# A nanobody against a HicB-like antitoxin

The target is a HicB-like antitoxin domain-containing protein from the Patescibacteria group.

Target sequence: MELNLSYSLPVTIFKEGDAFVAYSPALDLSTAGLSEQDAKRMFEEATQLFFEELAEMGTTESVLTDLGWEKEAGVFQPPMVVQQSMMQVRV

Starting nanobody, numbered sequentially along the chain: QVQLVESGGGLVQAGGSLRLSCAASGFTSRIIFEWWYRQAPGKEREWVAAISGRKGNTWYADSVKGRFTISRDNAKNTVYLQMNSLKPEDTAVYYCNVDSIDGYGLQYDYWGQGTQVTVSA

Computed backbone of the complex, before any changes:
């Protein structure tokens, strides 16, 4: 198996109107819920389905490589999070 | 061709019940979540209920908890919304929505055309 049983992934939760959207750049995957906790729980389930679909289609390696994952000792590891910050930008 | 077809709407008196159906066809991707939304005249579309594509976990808006139940029949590829103890404020067009993901990791969002529910006092 080229995957661990679990991963710790970066997830950002945005408020969009009355909804909360959970997004991870490690998977390029998002979900929404009416609460922060619902968005988190739904994101966890969506992640399981994401990997299940990739496994069924035989595309795990190519998709994860495109997302920046790398093999370490034969097992895929997510991209390393170096920094998270709020940046002031002018428009 | 992906299609979502809602049915089961109608006119009902307050306190009554209706069961909405959303029949899905033509999917080539894995369904993650199935949702019901509603939109009342002059109001923004609001989230009502969701069911997960794998485990059958469910989520509800506070305004419908205890009155509405979302469920799925996988053999028929159909999602239901059982609406009990209906109130005039439940009057809206109800929409089915499907969130899915394909073998390339791409996420897709599909909507039905809606079914009208009218609850009279």
């Amino acid at each position: 198996m080229e995957l661990n049983l679990s991963y710790s992934l970066p997830v950002t939760i945005f408020k969009e109107g009355d909804a909360f959207v959970a997004y991870s750049p490690a998977l390029d995957l998002s979900t929404a819920g009416l609460s922060e906790q619902d968005a988190k729980r739904m994101f966890e389930e969506a992640t399981q389905l994401f990997f299940e679909e990739l496994a069924e289609m035989g595309t795990t390696e190519s998709v994860l490589t495109d997302l920046g994952w790398e093999k370490e000792a034969g097992v895929f590891q997510p991209p390393m999070v170096v920094q998270q910050s709020m940046m002031q930008v002018r428009v | 061709q992906v299609q979502l077809v809602e049915s089961g709407g109608g006119l009902v008196q307050a306190g009554g019940s209706l069961r909405l159906s959303c029949a899905a066809s033509g999917f080539t991707s894995r369904i993650i979540f199935e949702w019901w939304y509603r939109q009342a005249p002059g109001k923004e579309r609001e989230w009502v209920a969701a069911i997960s594509g794998r485990k059958g976990n469910t989520w509800y808006a506070d305004s419908v908890k205890g009155r509405f139940t979302i469920s799925r029949d996988n053999a028929k590829n159909t999602v239901y919304l059982q609406m009990n103890s209906l109130k005039p404020e439940d009057t809206a067009v109800y929409y089915c929505n499907v969130d899915s993901i394909d073998g390339y990791g791409l996420q897709y969002d599909y909507w039905g055309q809606g079914t009208q529910v009218t609850v009279s006092a």

All structures here are computed, and every effect on binding is a prediction that no experiment has tested.

## CDR3 and the target's hydrophobic patch

What happens with threonine in place of the nanobody's Ile101 and arginine in place of Asp102, both in CDR3? The pair is expected to reduce affinity sharply. Ile101 rests against the target's Phe50, while Asp102 only grazes Glu53 and Leu54. The variant has no reliable docking position. Losing hydrophobic cover for Phe50 could explain this, though the arginine may contribute.

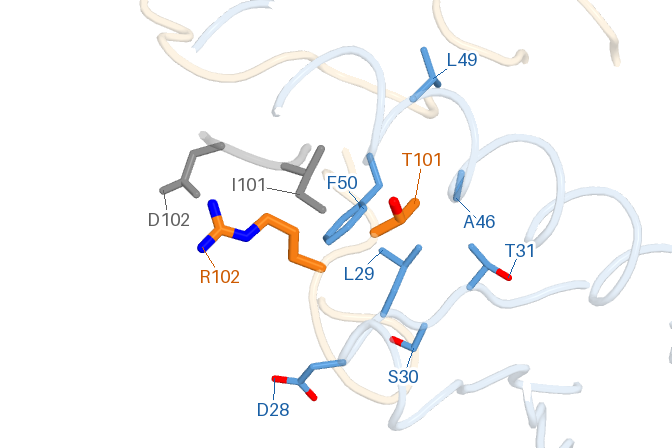
Thr101 and Arg102 overlaid on the earlier pose near target Leu49 and Phe50, with old side chains gray, new ones orange and target residues blue. The close-ups each come from a single predicted structure, whose polar contacts are dashed; a bond that most other predictions lack is treated as absent in the text.

And asparagine in place of both Ser52 in CDR2 and Ile101? This trial scores far below the current lead, still the starting design, and its pose is uncertain. Ser52 fits against the target's Glu45 and hydrogen-bonds to it, so a larger amide may crowd the site. A polar residue also replaces Phe50's partner again. Either could be responsible.

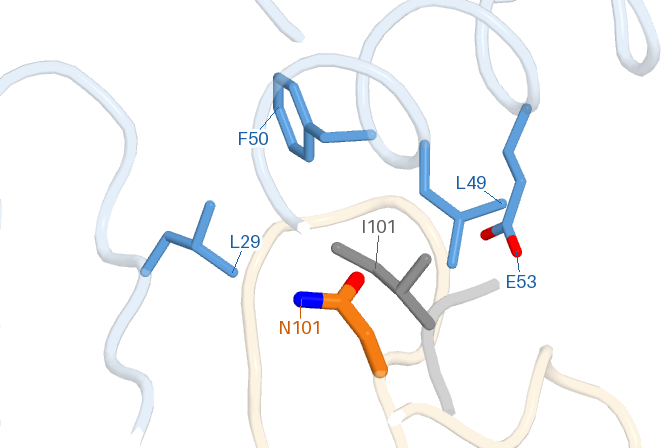
Asparagine in place of Ile101, with target Leu49 and Phe50.

## CDR2 along the target helix

How does serine in place of Asn57 fare? Predicted affinity is essentially unchanged, and the current lead stays. Both side chains hydrogen-bond to the target's Glu45, suggesting that either small donor can serve this carboxylate.

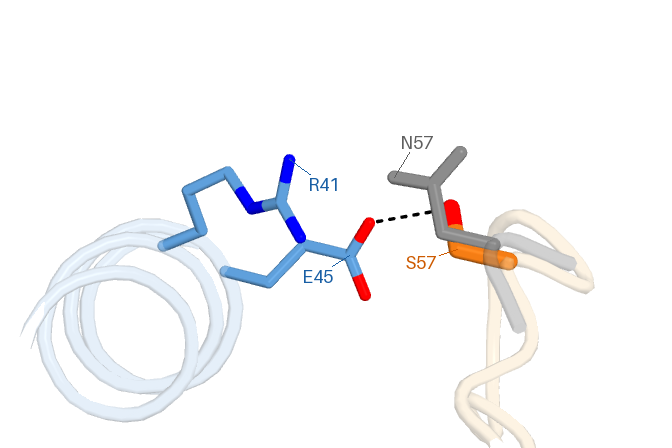
Serine in place of Asn57, with target Arg41 and Glu45.

What about phenylalanine in place of both Ala50 and Trp59 in CDR2? The variant scores below the current lead. The nanobody's new Phe50 presses against the target's Met42, which alanine only brushes. Phe59 keeps tryptophan's contacts with Asp38 and Met42 and adds Arg41. These added contacts do not explain the decline.

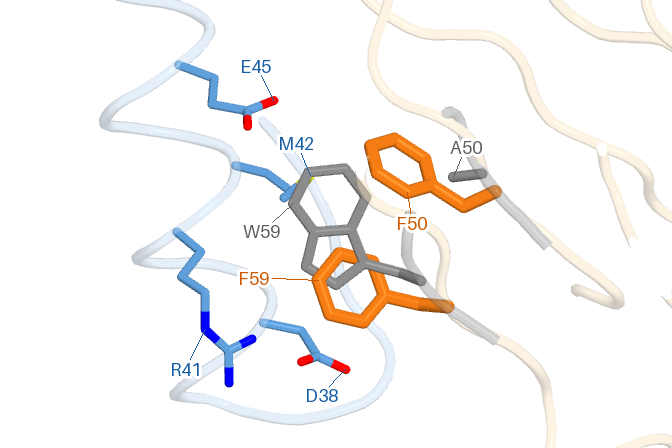
Phe50 and Phe59 of the nanobody, with target Asp38, Arg41 and Met42.

Suppose we put arginine in place of Ile32 in CDR1, serine in place of Ala50 and glutamate in place of Arg54? A large loss of affinity is expected. In the current lead, Ile32 covers the target's Ala46 and Leu49, Ala50 skims Met42, and Arg54 forms a salt bridge with Glu52. No dependable pose emerges for the variant. Placing charge on a hydrophobic patch and an acid opposite an acid are both plausible causes.

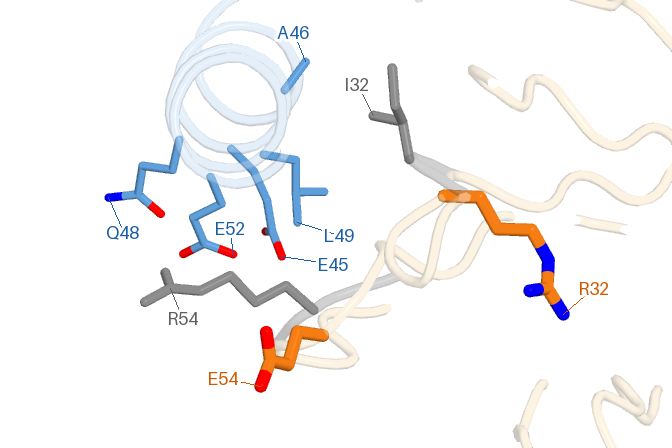
Glu54 and Arg32 overlaid on the earlier pose, with target Ala46, Leu49 and Glu52.

What does isoleucine in place of Arg54 do alone? It is expected to reduce affinity. Isoleucine still lies against the target's Leu49 but cannot reproduce arginine's hydrogen bond to Gln48 or salt bridge to Glu52. The nanobody's Trp35 also loses contact with Ala32, and Ser52 sits less snugly against Glu45. With these neighbors, the polar bonds appear useful.

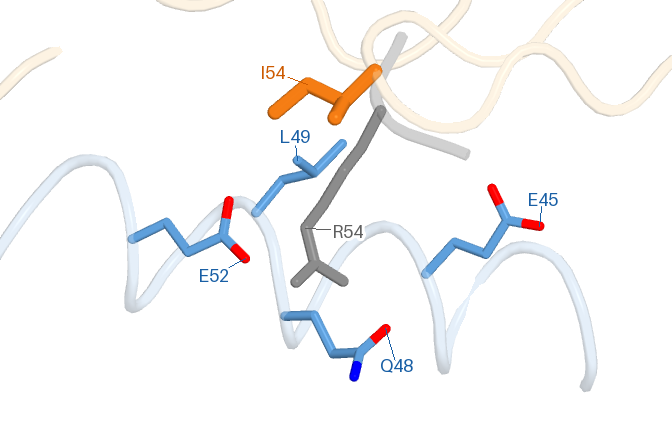
Isoleucine in place of Arg54, with target Gln48, Leu49 and Glu52.

## CDR3 and the aromatic side chains

What follows from glutamine in place of Gly103 in CDR3? It scores level with the current lead and is not kept. The hydrogen bond to the target's Thr59 survives, since it uses the nanobody's backbone. The new side chain reaches Met57 without apparent benefit.

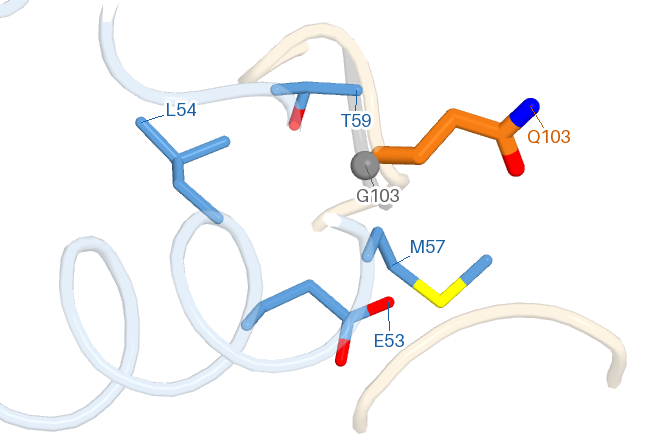
Glutamine in place of Gly103, with target Met57 and Thr59.

How about phenylalanine in place of Trp59, now with methionine in place of Tyr104? Little change in affinity is expected, so the current lead stands. Phe59 again meets the target's Asp38, Arg41 and Met42, and methionine, like tyrosine, only grazes Val63. Since Phe59 seems tolerated here, the earlier decline more likely came from phenylalanine at the nanobody's position 50.

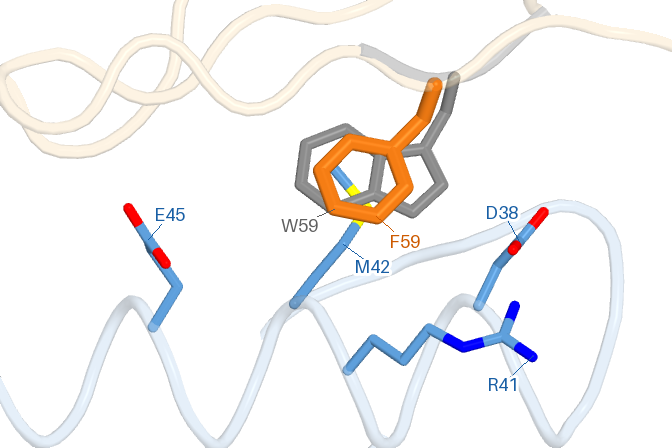
Phenylalanine in place of Trp59, with target Asp38, Arg41 and Met42.

Now, what of tyrosine in place of Phe33, arginine in place of Ile101 and tyrosine in place of Gly105? Together they score far below the current lead, with no trustworthy pose. Phe33 in CDR1 normally touches the target's Thr31 and Met42, while Gly105 lies loosely beside Phe50, Leu54 and Val63. Added bulk may not fit. Every polar replacement of Ile101 has also fared badly, though always alongside other mutations.

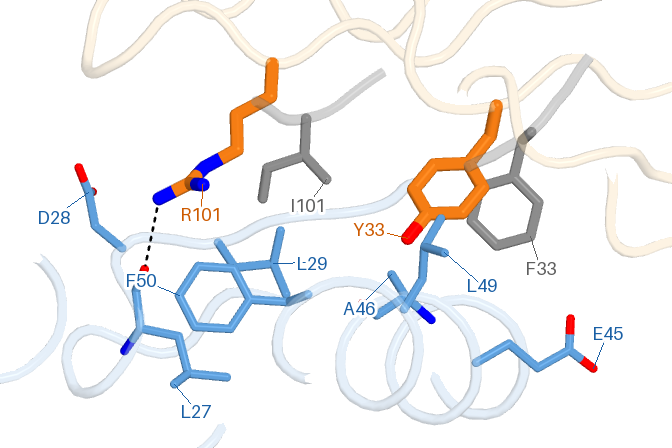
Tyr33 and Arg101, with target Ala46, Leu49 and Phe50.

Where do we land with glutamate in place of both Trp35 and Asn57, plus arginine in place of Gly105? Predicted affinity falls steeply, and the complex cannot be placed with confidence. The tryptophan covering the target's Ala32 and Met42 becomes charged, as does the glycine near its Phe50. Glu57 would also face Glu45 with a like charge and no hydrogen to donate. Any of these could matter.

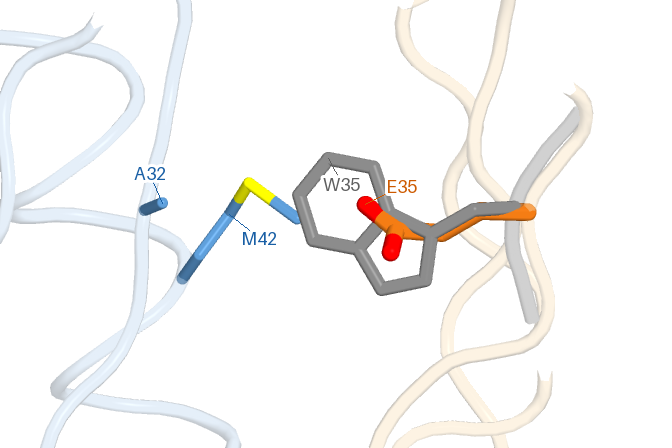
Glu35 overlaid on the earlier pose, with target Ala32 and Met42.

What if we take leucine in place of Phe33, tyrosine in place of Gly103 and arginine in place of Gln107? This combination is expected to reduce affinity greatly. At stake are Phe33's contacts with the target's Thr31 and Met42, the backbone bond to Thr59, and Gln107's hydrogen bond to the backbone of Ser30. Without a credible pose, we cannot tell which gives way.

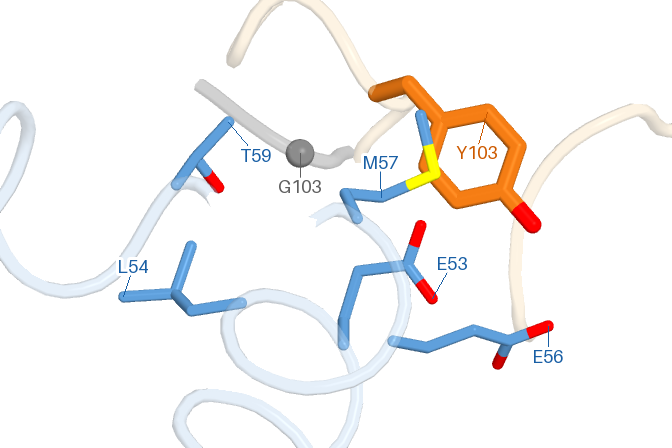
Tyr103 overlaid on the earlier pose, with target Leu54, Met57 and Thr59.

## The CDR2 tip and its surroundings

What comes of asparagine in place of Ser52, leucine in place of Arg54 and alanine in place of Asp102? The result scores far below the current lead, and its docking is unresolved. Leucine cannot make arginine's bonds to the target's Gln48 and Glu52, while Asp102 has little contact to lose. Both trials containing Asn52 fare poorly, which hints at limited room beside Glu45.

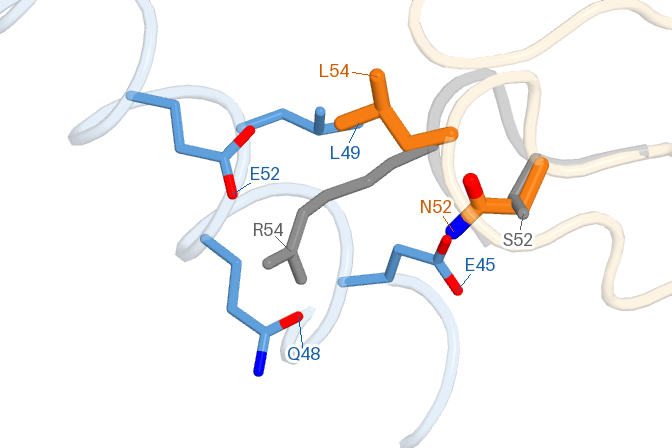
Leu54 and Asn52 overlaid on the earlier pose, with target Glu45, Gln48 and Glu52.

And glycine in place of Arg54 with tyrosine in place of Lys55? The pair is expected to enhance affinity and becomes the current lead. Glycine gives up the salt bridge and only brushes the target's Leu49. Whereas lysine engages Glu45 and Gln48, Tyr55 lies across Glu45, Gln48 and Leu49 and hydrogen-bonds to Gln48 and Glu52. The nanobody's framework Trp47 also gains contact with Gly33. Tyrosine may take over arginine's role, with glycine making room, but neither mutation is tested alone.

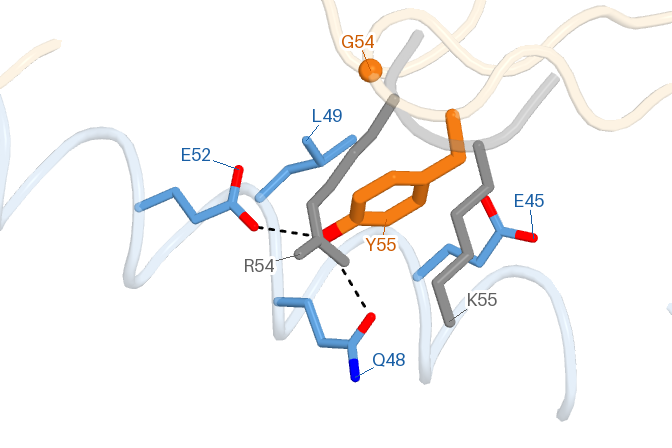
Tyr55 and Gly54, with target Glu45, Gln48, Leu49 and Glu52.

From there, what about isoleucine in place of both Trp35 and Gly54, and glutamine in place of Trp59? This trial scores above the current lead, and all three mutations carry forward. Ile35 has no lasting target contact, but Ile54 settles against the target's Gln48 and Leu49. Gln59 keeps Asp38 and trades tryptophan's contacts with Met42 and Glu45 for a hydrogen bond to the backbone of Leu34.

Elsewhere, the nanobody's Ser52 reaches Met42 and Tyr104 reaches Thr59, while Arg30 loses its contact with Glu52 and salt bridge to Glu56, and Tyr55 no longer leans on Gln48. Why might Ile54 suit this design when it scored lower before? Perhaps Tyr55 now supplies the polar bonding, although the gain could come from the other mutations.

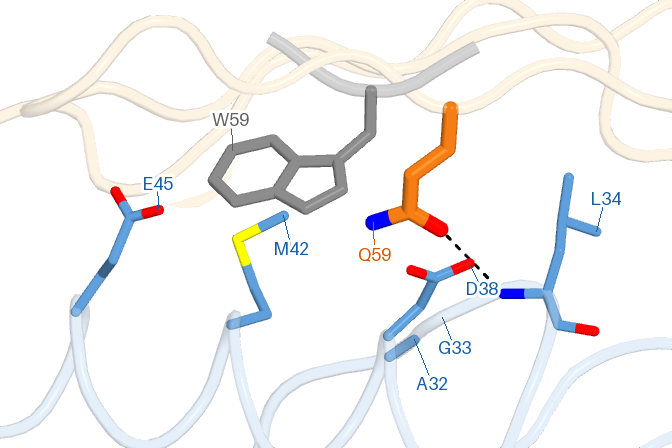
Glutamine in place of Trp59, with target Leu34, Asp38 and Met42.

What is the effect of asparagine in place of Asp109 in CDR3? Affinity is expected to hold steady, and the mutation is not kept. Neither residue consistently touches the target, so removing this charge probably matters little to the interface.

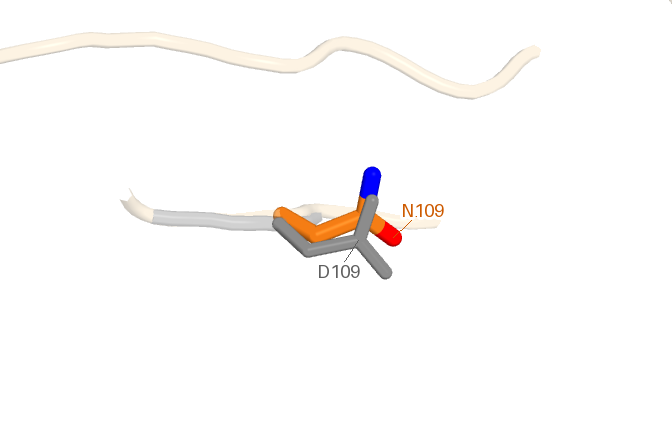
Asparagine in place of Asp109, with no target residue close enough to draw.

What does serine in place of Gly53 bring to CDR2? It is expected to enhance affinity, and the variant becomes the current lead. Glycine grazes the target's Glu45, and serine lightly reaches Leu49 too, while the nanobody's Phe33 loses Thr31. Such faint contacts hardly explain the gain. Serine may steady the loop, since it allows less backbone freedom.

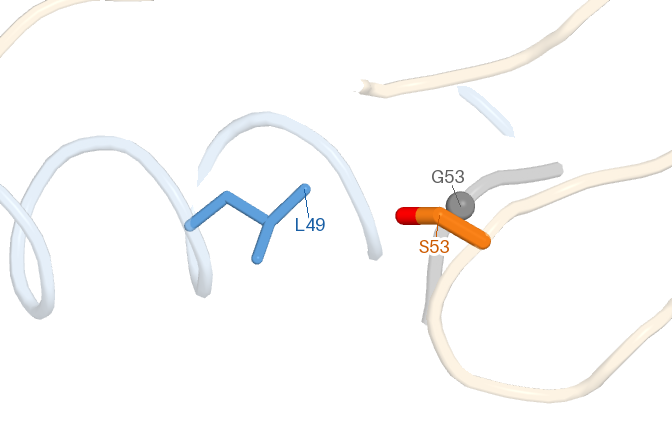
Serine in place of Gly53, with target Leu49.

How do glycine in place of Ser53, serine in place of Asn57 and asparagine in place of Asp109 fare together? They score below the current lead, which is retained. Gly53 has no stable target contact, and Ser57 bonds to the target's Glu45 but loses asparagine's contact with Arg41. The nanobody's Gln107 leaves Leu29, while Phe33, Ile54 and Ile101 pick up Thr31, Glu45 and Leu49, respectively. Ser57 and Asn109 were each neutral earlier, so losing Ser53 is the likeliest cause.

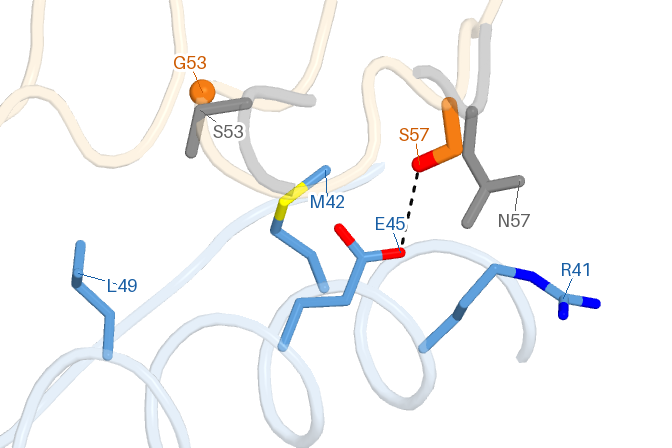
Ser57 and Gly53, with target Arg41, Glu45 and Leu49.

## The interface as a whole

The best design carries Ile35, Ser53, Ile54, Tyr55 and Gln59. It scores far above the starting nanobody and has a confidently modeled interface.

Final sequence: QVQLVESGGGLVQAGGSLRLSCAASGFTSRIIFEIWYRQAPGKEREWVAAISSIYGNTQYADSVKGRFTISRDNAKNTVYLQMNSLKPEDTAVYYCNVDSIDGYGLQYDYWGQGTQVTVSA

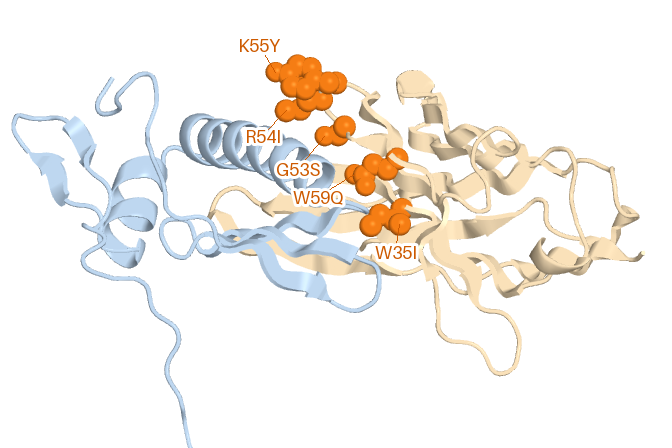
The final complex, with the target pale blue, the nanobody pale orange and side chains that differ from the start as orange spheres.

What, then, does this target want? The predictions favor hydrophobic cover for its helical face: the nanobody's Phe33 on Met42, Ile32 on Ala46 and Leu49, and Ile101 on Phe50. The target's Glu45 is served by small hydrogen-bond donors at nanobody positions 52 and 57 and by the backbone of Tyr55, which also bonds to Gln48. Ile54 suits Gln48 and Leu49 in this setting, and serine is preferred to glycine at position 53.

Around that core, the nanobody's Arg30 pairs with the target's Glu52 and Glu53, and Trp47 covers Ala19 and the stretch from Ala32 to Leu34. Glutamines at nanobody positions 59 and 107 bond to the target's backbone at Leu34 and Ser30, while the backbone at 103 holds Thr59.

The predictions argue against polar or charged residues at nanobody positions 32 and 101, acids facing Glu45 or Glu52, and extra bulk at 50, 52 or 105, although these cautions all come from combined mutations. They also disfavor giving up Arg54's polar bonds without a neighbor to take over its role.